A cysteine on a β-strand, next to a helical patch of leucine, glycine and alanines, marked the binding site on bacterial Cys-tRNA(Pro)/Cys-tRNA(Cys) deacylase.

Target sequence: MTATRGTTWLGRAGVTFAVHQYDYGAMPAGVGAAVHASTALEIPVERFAKTLVAEADGDPVFVLVPGDREVSLRKLARAAGVKHAEMADPRDAERLTGYQIGGIGPFGARRSLPVYVDASLLGYEQIALNGGRRGVILELASADVVRLLDAVCADLAAG

Starting minibinder: MKISELRKNPVFANFTDKQLEVVSEAVDSVNIGKFVEKLEELGLKKQLPAIFKGIMEEKKKLQ

Here is the predicted structure of the unmutated complex.
Amino acid sequence: MTATRGTTWLGRAGVTFAVHQYDYGAMPAGVGAAVHASTALEIPVERFAKTLVAEADGDPVFVLVPGDREVSLRKLARAAGVKHAEMADPRDAERLTGYQIGGIGPFGARRSLPVYVDASLLGYEQIALNGGRRGVILELASADVVRLLDAVCADLAAG
Amino acid sequence: MKISELRKNPVFANFTDKQLEVVSEAVDSVNIGKFVEKLEELGLKKQLPAIFKGIMEEKKKLQ
Repeated sequence: MTATRGTTWLGRAGVTFAVHQYDYGAMPAGVGAAVHASTALEIPVERFAKTLVAEADGDPVFVLVPGDREVSLRKLARAAGVKHAEMADPRDAERLTGYQIGGIGPFGARRSLPVYVDASLLGYEQIALNGGRRGVILELASADVVRLLDAVCADLAAG
Repeated sequence: MKISELRKNPVFANFTDKQLEVVSEAVDSVNIGKFVEKLEELGLKKQLPAIFKGIMEEKKKLQ
């Protein structure tokens, strides 16, 4: 089993989770990392969460949406109670989390950030997300994700 | 949110008063993660995905 900061963090939390590995380097051009991982692992993309870093009135937050959806910045601003939200610059996202783009996950990140989870993900018993290293995916109960991250759950996806 | 309004949602219709009190608090709260353990202790672990959807539906009515 590949150890990452994310797998170590969850192991210490004492929850049940699965670790999946896929070939990140085989990612097709023009395909996002979450969709590629979903396809490679045969995990439905609607319960595969991508982890993004955004800024709510300049304060960094994690946003989890299904891998084939985008974040609605307007919905995020509303959920966070702020006037303006925008996506963090990729270099800032890596600096804040200590992870690389394509491997960013909410567990074990360098900084503890507020977490917003798209409501559609909560309807699944289990969801998948990045474990903090490219090619490493964690799968666990949606309830554990919400509980462990003290998540704000809202409608966050574009469309 | 009032328990009587929550019982109108099919997800919560047959919940006990204690279960509905926790759901009501979760509907009124920004972060619902702190209520997961309470709901599990009340015997609702396997129902959590449905409960989350119901909570989100009720929160939408408060907008």

The structures were computed, and every effect on binding was a computational prediction, not an experimental measurement. Each variant was built on the best design so far, the baseline, and compared with it. All substitutions were in the binder, which ran from position 1 to 63; higher numbers refer to the target.

## Variant 1: position 52

Phe52→Gly removed a ring in the binder's fourth helix that had rested against target Leu122 and Ala143. The variant was expected to be a weaker binder, and it could not be placed reliably on the target. Glycine probably left this hydrophobic patch uncovered and may also have loosened the helix.

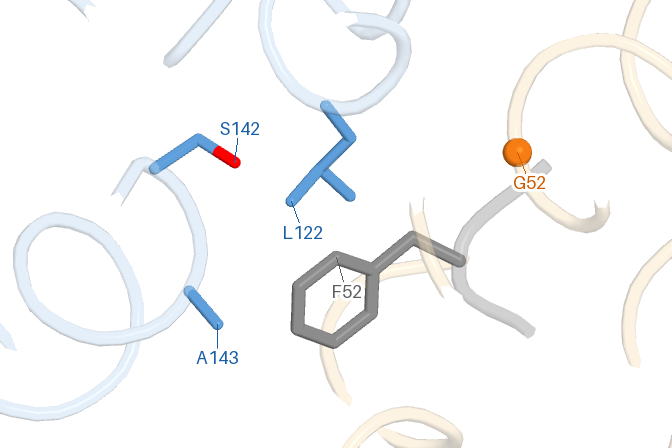
Phe52→Gly near Leu122, Ser142 and Ala143, with the old side chain in gray, the new one in orange and target residues in blue. In every panel, a dashed line is a polar contact in that particular model; some don't hold up in repeat predictions, and the text doesn't count them.

## Variant 2: positions 31, 49 and 56

Asn31→Gln, Pro49→Ala and Met56→Leu were combined. Loop residue Asn31 had hydrogen-bonded to the backbone of target Asp150, Pro49 had lain against Gly123, Tyr124 and Glu125, and Met56 had reached Ala119 and Cys153.

By the model, this design was far less likely to bind, and its position was uncertain. A longer amide, a lost ring and a shorter, branched side chain could each have disturbed the fit.

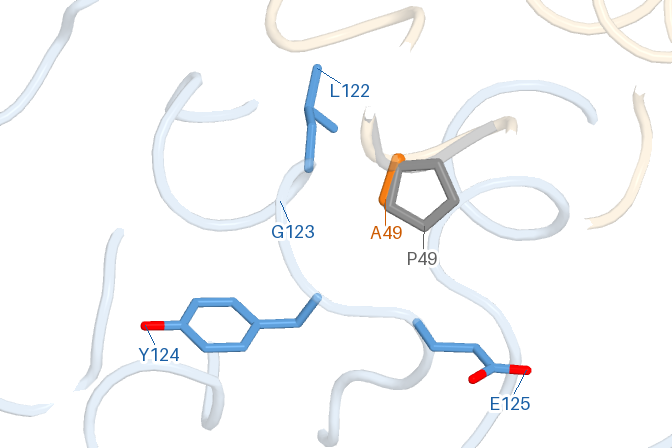
Pro49→Ala beside target residues Leu122 to Glu125, overlaid on the baseline pose.

## Variant 3: position 49

Pro49→Leu alone replaced the ring that met the target's Gly123–Glu125 stretch. A weaker binder was expected, and no dependable pose emerged. Leucine is also hydrophobic, so proline's compact shape or its constraint on the backbone was probably what mattered.

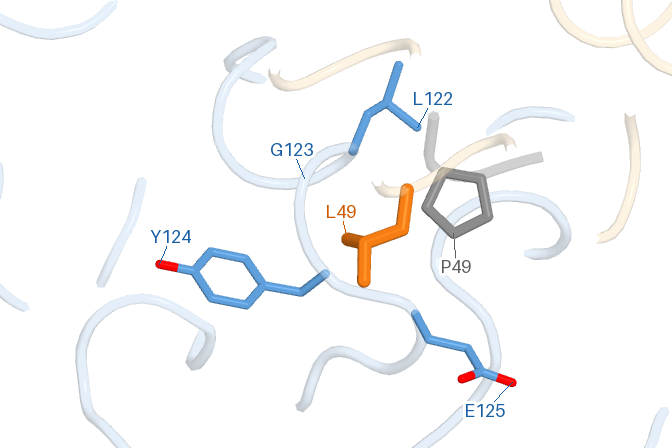
Pro49→Leu with target Leu122, Gly123, Tyr124 and Glu125.

## Variant 4: position 33

Gly33→Asp added a charged side chain in the third helix, where glycine had only grazed target Val146, Arg147, Asp150 and Ala151. The model made binding much less likely and gave no clear placement. Despite the nearby arginine, a carboxylate was probably hard to accommodate in a tight space beside Val146 and the like-charged Asp150.

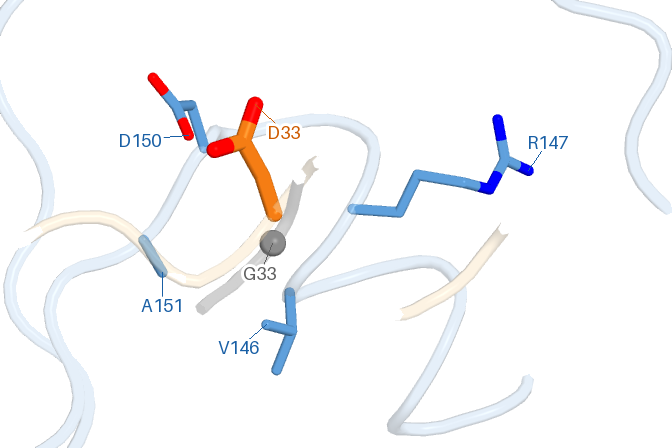
Gly33→Asp near target Val146, Arg147, Asp150 and Ala151, overlaid on the baseline pose.

## Variant 5: positions 32, 36 and 52

This variant carried Ile32→Lys, Val36→Ile and Phe52→Leu. On the target, Ile32 had contacted Val146 and Cys153, Val36 had met Ala143 and Arg147, and Phe52 had covered Leu122 and Ala143.

It was expected to be a much weaker binder, with its docking unresolved. Lysine's charge among nonpolar groups was a plausible cause, although the other two substitutions also reshaped the hydrophobic face.

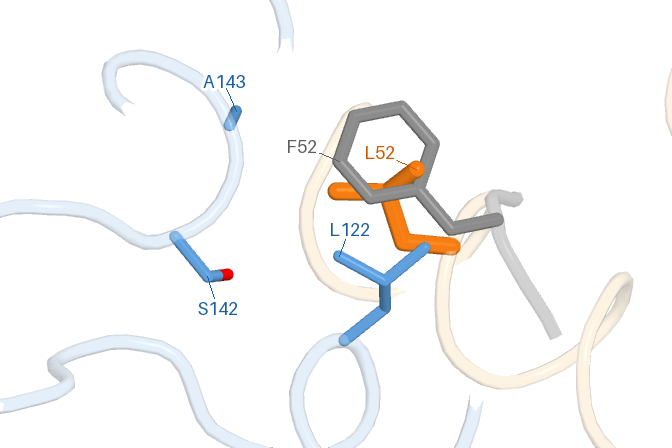
Phe52→Leu beside target Leu122, Ser142 and Ala143.

## Variant 6: position 48

Leu48→Ile moved the branch point of a side chain that had leaned on target Ala143. The design was more likely to bind, by the model, and became the baseline.

Ile48 only brushed Leu122, but the binder as a whole shifted. Its Val30 moved from target Val152 to Ala79. Its Asn31 left Asp150, settled against Val152 and hydrogen-bonded to the backbone of Cys153. The gain probably came from this new seating along the strand more than from isoleucine's own contact.

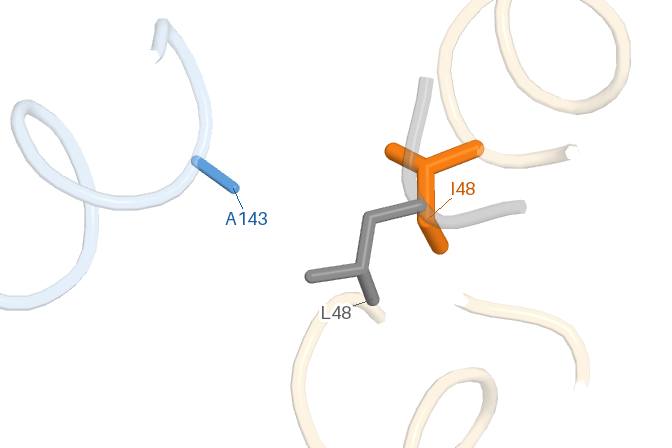
Leu48→Ile with target Ala143.

## Variant 7: positions 31 and 56

Asn31→His and Met56→Trp introduced rings together. Asn31 had been bonded to the target's Cys153 backbone, and Met56 now lay against Ala119 and Asp155.

The expectation was a far weaker binder, for which no trustworthy pose was found. Histidine may have missed the hydrogen-bond geometry, or tryptophan may have been too bulky for a space suited to flexible methionine.

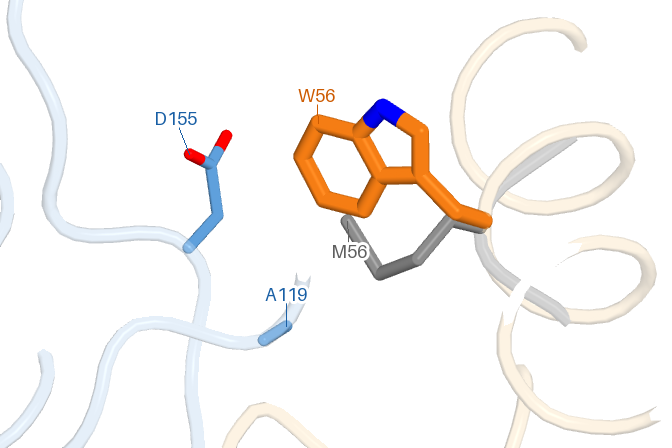
Met56→Trp near target Ala119 and Asp155, overlaid on the baseline pose.

## Variant 8: positions 31, 49 and 53

The substitutions were Asn31→Leu, Pro49→Val and Lys53→Arg. Asn31 had engaged target Val152 and Cys153, Pro49 the Gly123–Glu125 stretch, and Lys53 Gly123.

Binding became far less likely in the model, which could not settle on an arrangement. Leucine's side chain cannot form hydrogen bonds and valine lacks proline's ring, so two separate parts of the interface may have suffered at once.

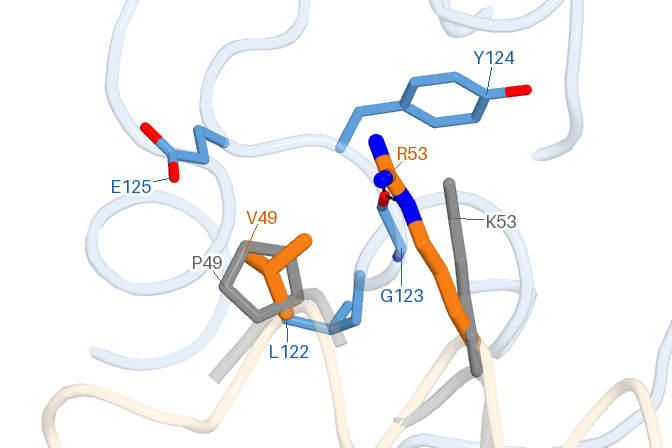
Pro49→Val and Lys53→Arg beside target residues Leu122 to Glu125.

## Variant 9: positions 30, 36 and 40

Val30→Trp, Val36→Glu and Glu40→Phe came together. Val30 had touched target Ala79, Val36 had sat against Leu122 and Ala143, and Glu40 had skimmed Ala143.

This design was expected to be a much weaker binder and had no well-defined pose. Glutamate would have pressed a charge against Leu122, and either new aromatic ring could have crowded a neighbouring target alanine.

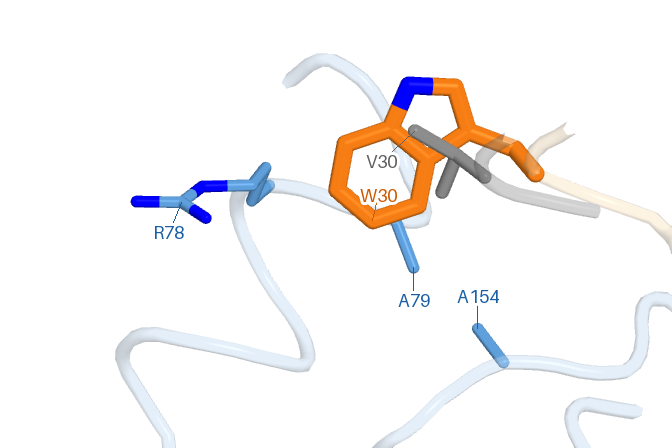
Val30→Trp with target Arg78, Ala79 and Ala154.

## Variant 10: positions 3 and 33

Ile3→Leu was paired with Gly33→Ala. Ile3, in the first helix, had no lasting contact with the target, while Gly33 lay at the fringe of Leu122, Val146 and Cys153. A stronger binder was expected, and both substitutions were carried forward.

Leu3 stayed clear of the target, and Ala33 lightly touched Val146, Ala151 and Cys153. Its methyl group may have filled a small gap or steadied the helix, but an indirect contribution from Leu3 could not be excluded.

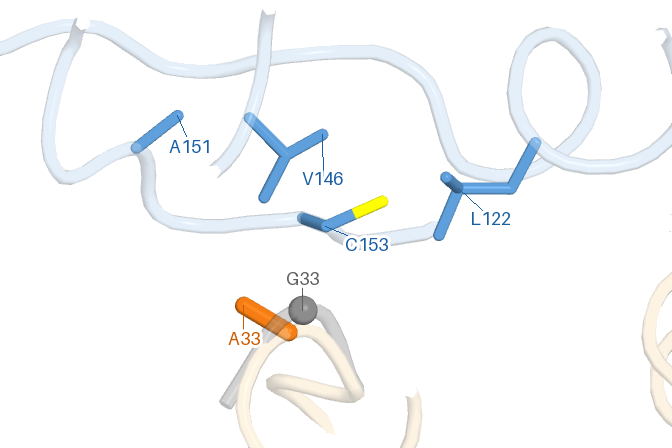
Gly33→Ala among target Leu122, Val146, Ala151 and Cys153.

## Variant 11: positions 31 and 49

Asn31→Leu and Pro49→Val returned, this time with Lys53 left in place. Asn31 had still been bonded to the target's Cys153 backbone, and Pro49 had still met Gly123 to Glu125.

The pair left the design much less likely to bind, by the model, and without a reliable placement. These two substitutions therefore sufficed for a large predicted loss, though their shares remained unknown.

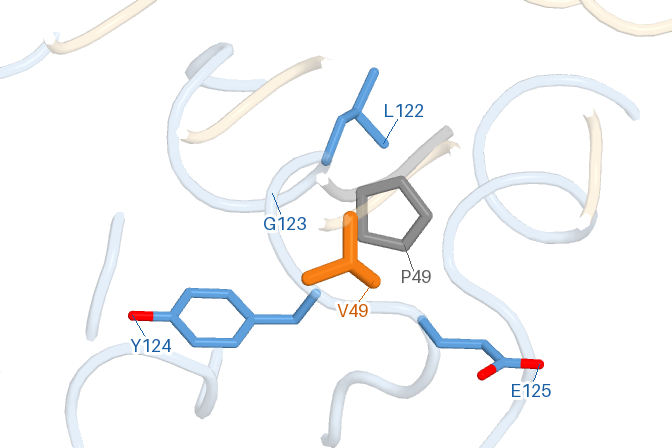
Pro49→Val with target Leu122, Gly123, Tyr124 and Glu125.

## Variant 12: positions 31, 49 and 53

Asn31→Leu, Pro49→Val and Lys53→Arg were applied together to the baseline containing Leu3 and Ala33. The original residues had contacted target Val152 and Cys153, Gly123 to Glu125, and Gly123, respectively.

Again a far weaker binder was expected, and the pose was indeterminate. Arginine kept the positive charge but did not rescue the other two substitutions; its own effect stayed unclear.

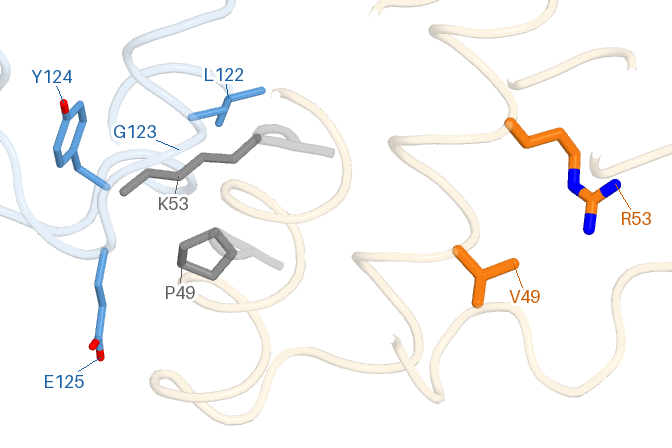
Pro49→Val and Lys53→Arg near target residues Leu122 to Glu125, overlaid on the baseline pose.

## Variant 13: positions 32, 33 and 52

Ile32→Glu, Ala33→Ser and Phe52→Tyr each added polarity. Ile32 had nestled against target Ala119, Leu122 and Cys153, with a backbone-to-backbone hydrogen bond to the cysteine. Ala33 had grazed Val146, Ala151 and Cys153, and Phe52 had rested on Leu122.

The model judged binding far less likely and offered no firm pose. Burying a carboxylate and new hydroxyls against a mostly nonpolar surface would probably have been costly, although no single substitution was isolated.

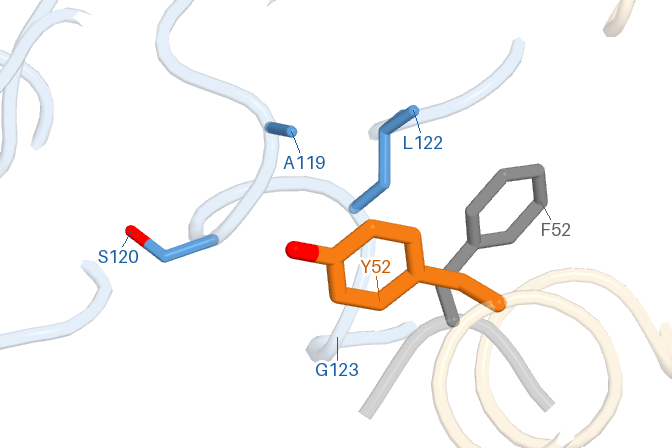
Phe52→Tyr beside target Ala119, Ser120, Leu122 and Gly123.

## Variant 14: positions 32, 37 and 48

Ile32→Val and Glu37→Lys were joined by the reversion Ile48→Leu. Ile32 had contacted target Ala119, Leu122 and Cys153, and Ile48 had brushed Leu122. Glu37, which formed a salt bridge with Arg147 in the starting design, no longer had a persistent partner on the target.

The variant was expected to be a stronger binder and became the baseline. Val32 kept the backbone hydrogen bond and contact with Cys153 but no longer leaned on Ala119 or Leu122. Lys37 made no regular target contact, and Leu48 only grazed Leu122. These contacts did not explain the gain. They did show that the bond to the strand could persist without Ile48.

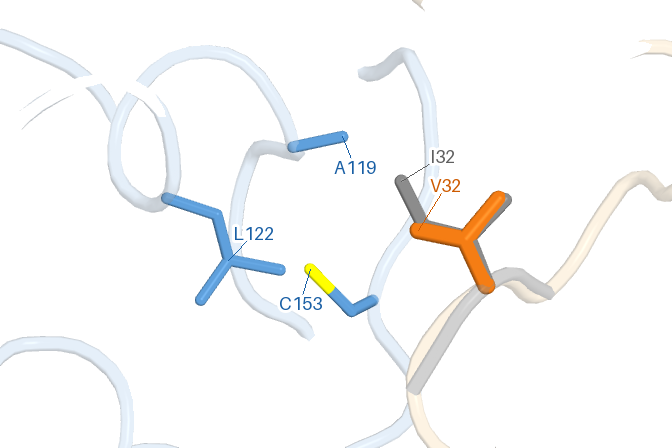
Ile32→Val with target Ala119, Leu122 and Cys153.

## Variant 15: positions 32, 33 and 53

Val32→Tyr, Ala33→Phe and Lys53→Ser were combined. Val32 had been paired with target Cys153, Ala33 had sat lightly against Val146, Ala151 and Cys153, and Lys53 had lain along Gly123 and Tyr124.

A much weaker binder was expected, and its orientation could not be established. Adjacent aromatic rings may have held the backbone away from the strand, while serine was probably too short to replace lysine's contacts.

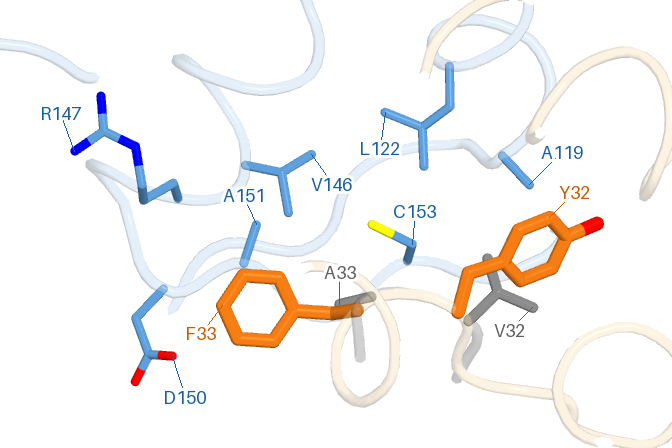
Ala33→Phe and Val32→Tyr among target residues including Leu122, Val146, Ala151 and Cys153.

## Variant 16: positions 33, 40 and 48

This variant contained Ala33→Gly, Glu40→Ser and Leu48→Ile. All three old contacts with the target were light: Ala33 with Val146, Ala151 and Cys153, Glu40 with Ala143, and Leu48 with Leu122.

By the model, the design was far less likely to bind, although it still had a pose. Gly33 grazed only Cys153, Ser40 had no consistent contact, and Ile48 brushed Leu122. Such small contact changes hardly accounted for the loss. Glycine and serine may have destabilized the third helix, and the earlier benefit of Ile48 may have depended on its background.

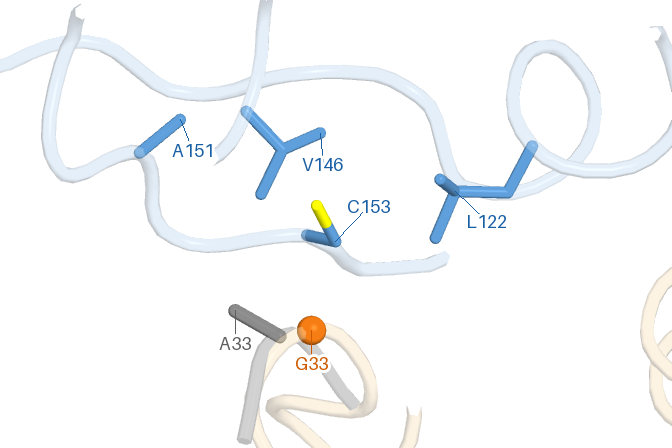
Ala33→Gly with target Leu122, Val146, Ala151 and Cys153.

## The resulting design

The best design overall was variant 14: MKLSELRKNPVFANFTDKQLEVVSEAVDSVNVAKFVKKLEELGLKKQLPAIFKGIMEEKKKLQ

It differed from the start by Ile3→Leu, Ile32→Val, Gly33→Ala and Glu37→Lys. It was expected to be a much stronger binder than the start, and its interface was modelled with confidence.

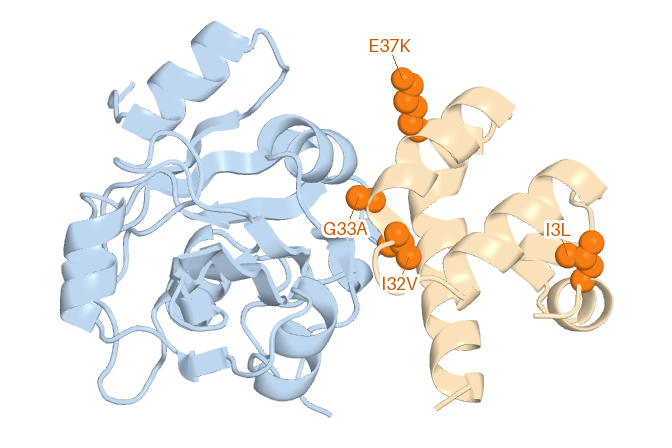
The whole complex, with the target in pale blue, the binder in pale orange and side chains that differ from the start as orange spheres.

## What the target wanted

The predictions favored a binder that hydrogen-bonded to the backbone of target Cys153 through Asn31 and the main chain of residue 32. A branched hydrophobic side chain suited position 32, and a small one, alanine, suited 33. Nearby, binder Val30 rested on target Ala79.

They also favored nonpolar cover for target Leu122, supplied by Val36 and Phe52, and the compact Pro49 against Gly123 to Glu125. Binder Lys53 lay along Gly123 and Tyr124, Met56 reached Ala119 and Asp155, and Gln63, never varied, hydrogen-bonded to Asp155. The starting salt bridge to Arg147 was dispensable, and the preference between leucine and isoleucine at 48 remained unsettled.

The clearest things to avoid, each tested alone, were glycine at 52, leucine at 49 and aspartate at 33. Combined substitutions also argued, less directly, against replacing Asn31, placing charges at 32 or 36, and putting bulky rings at 30, 32, 33 or 56.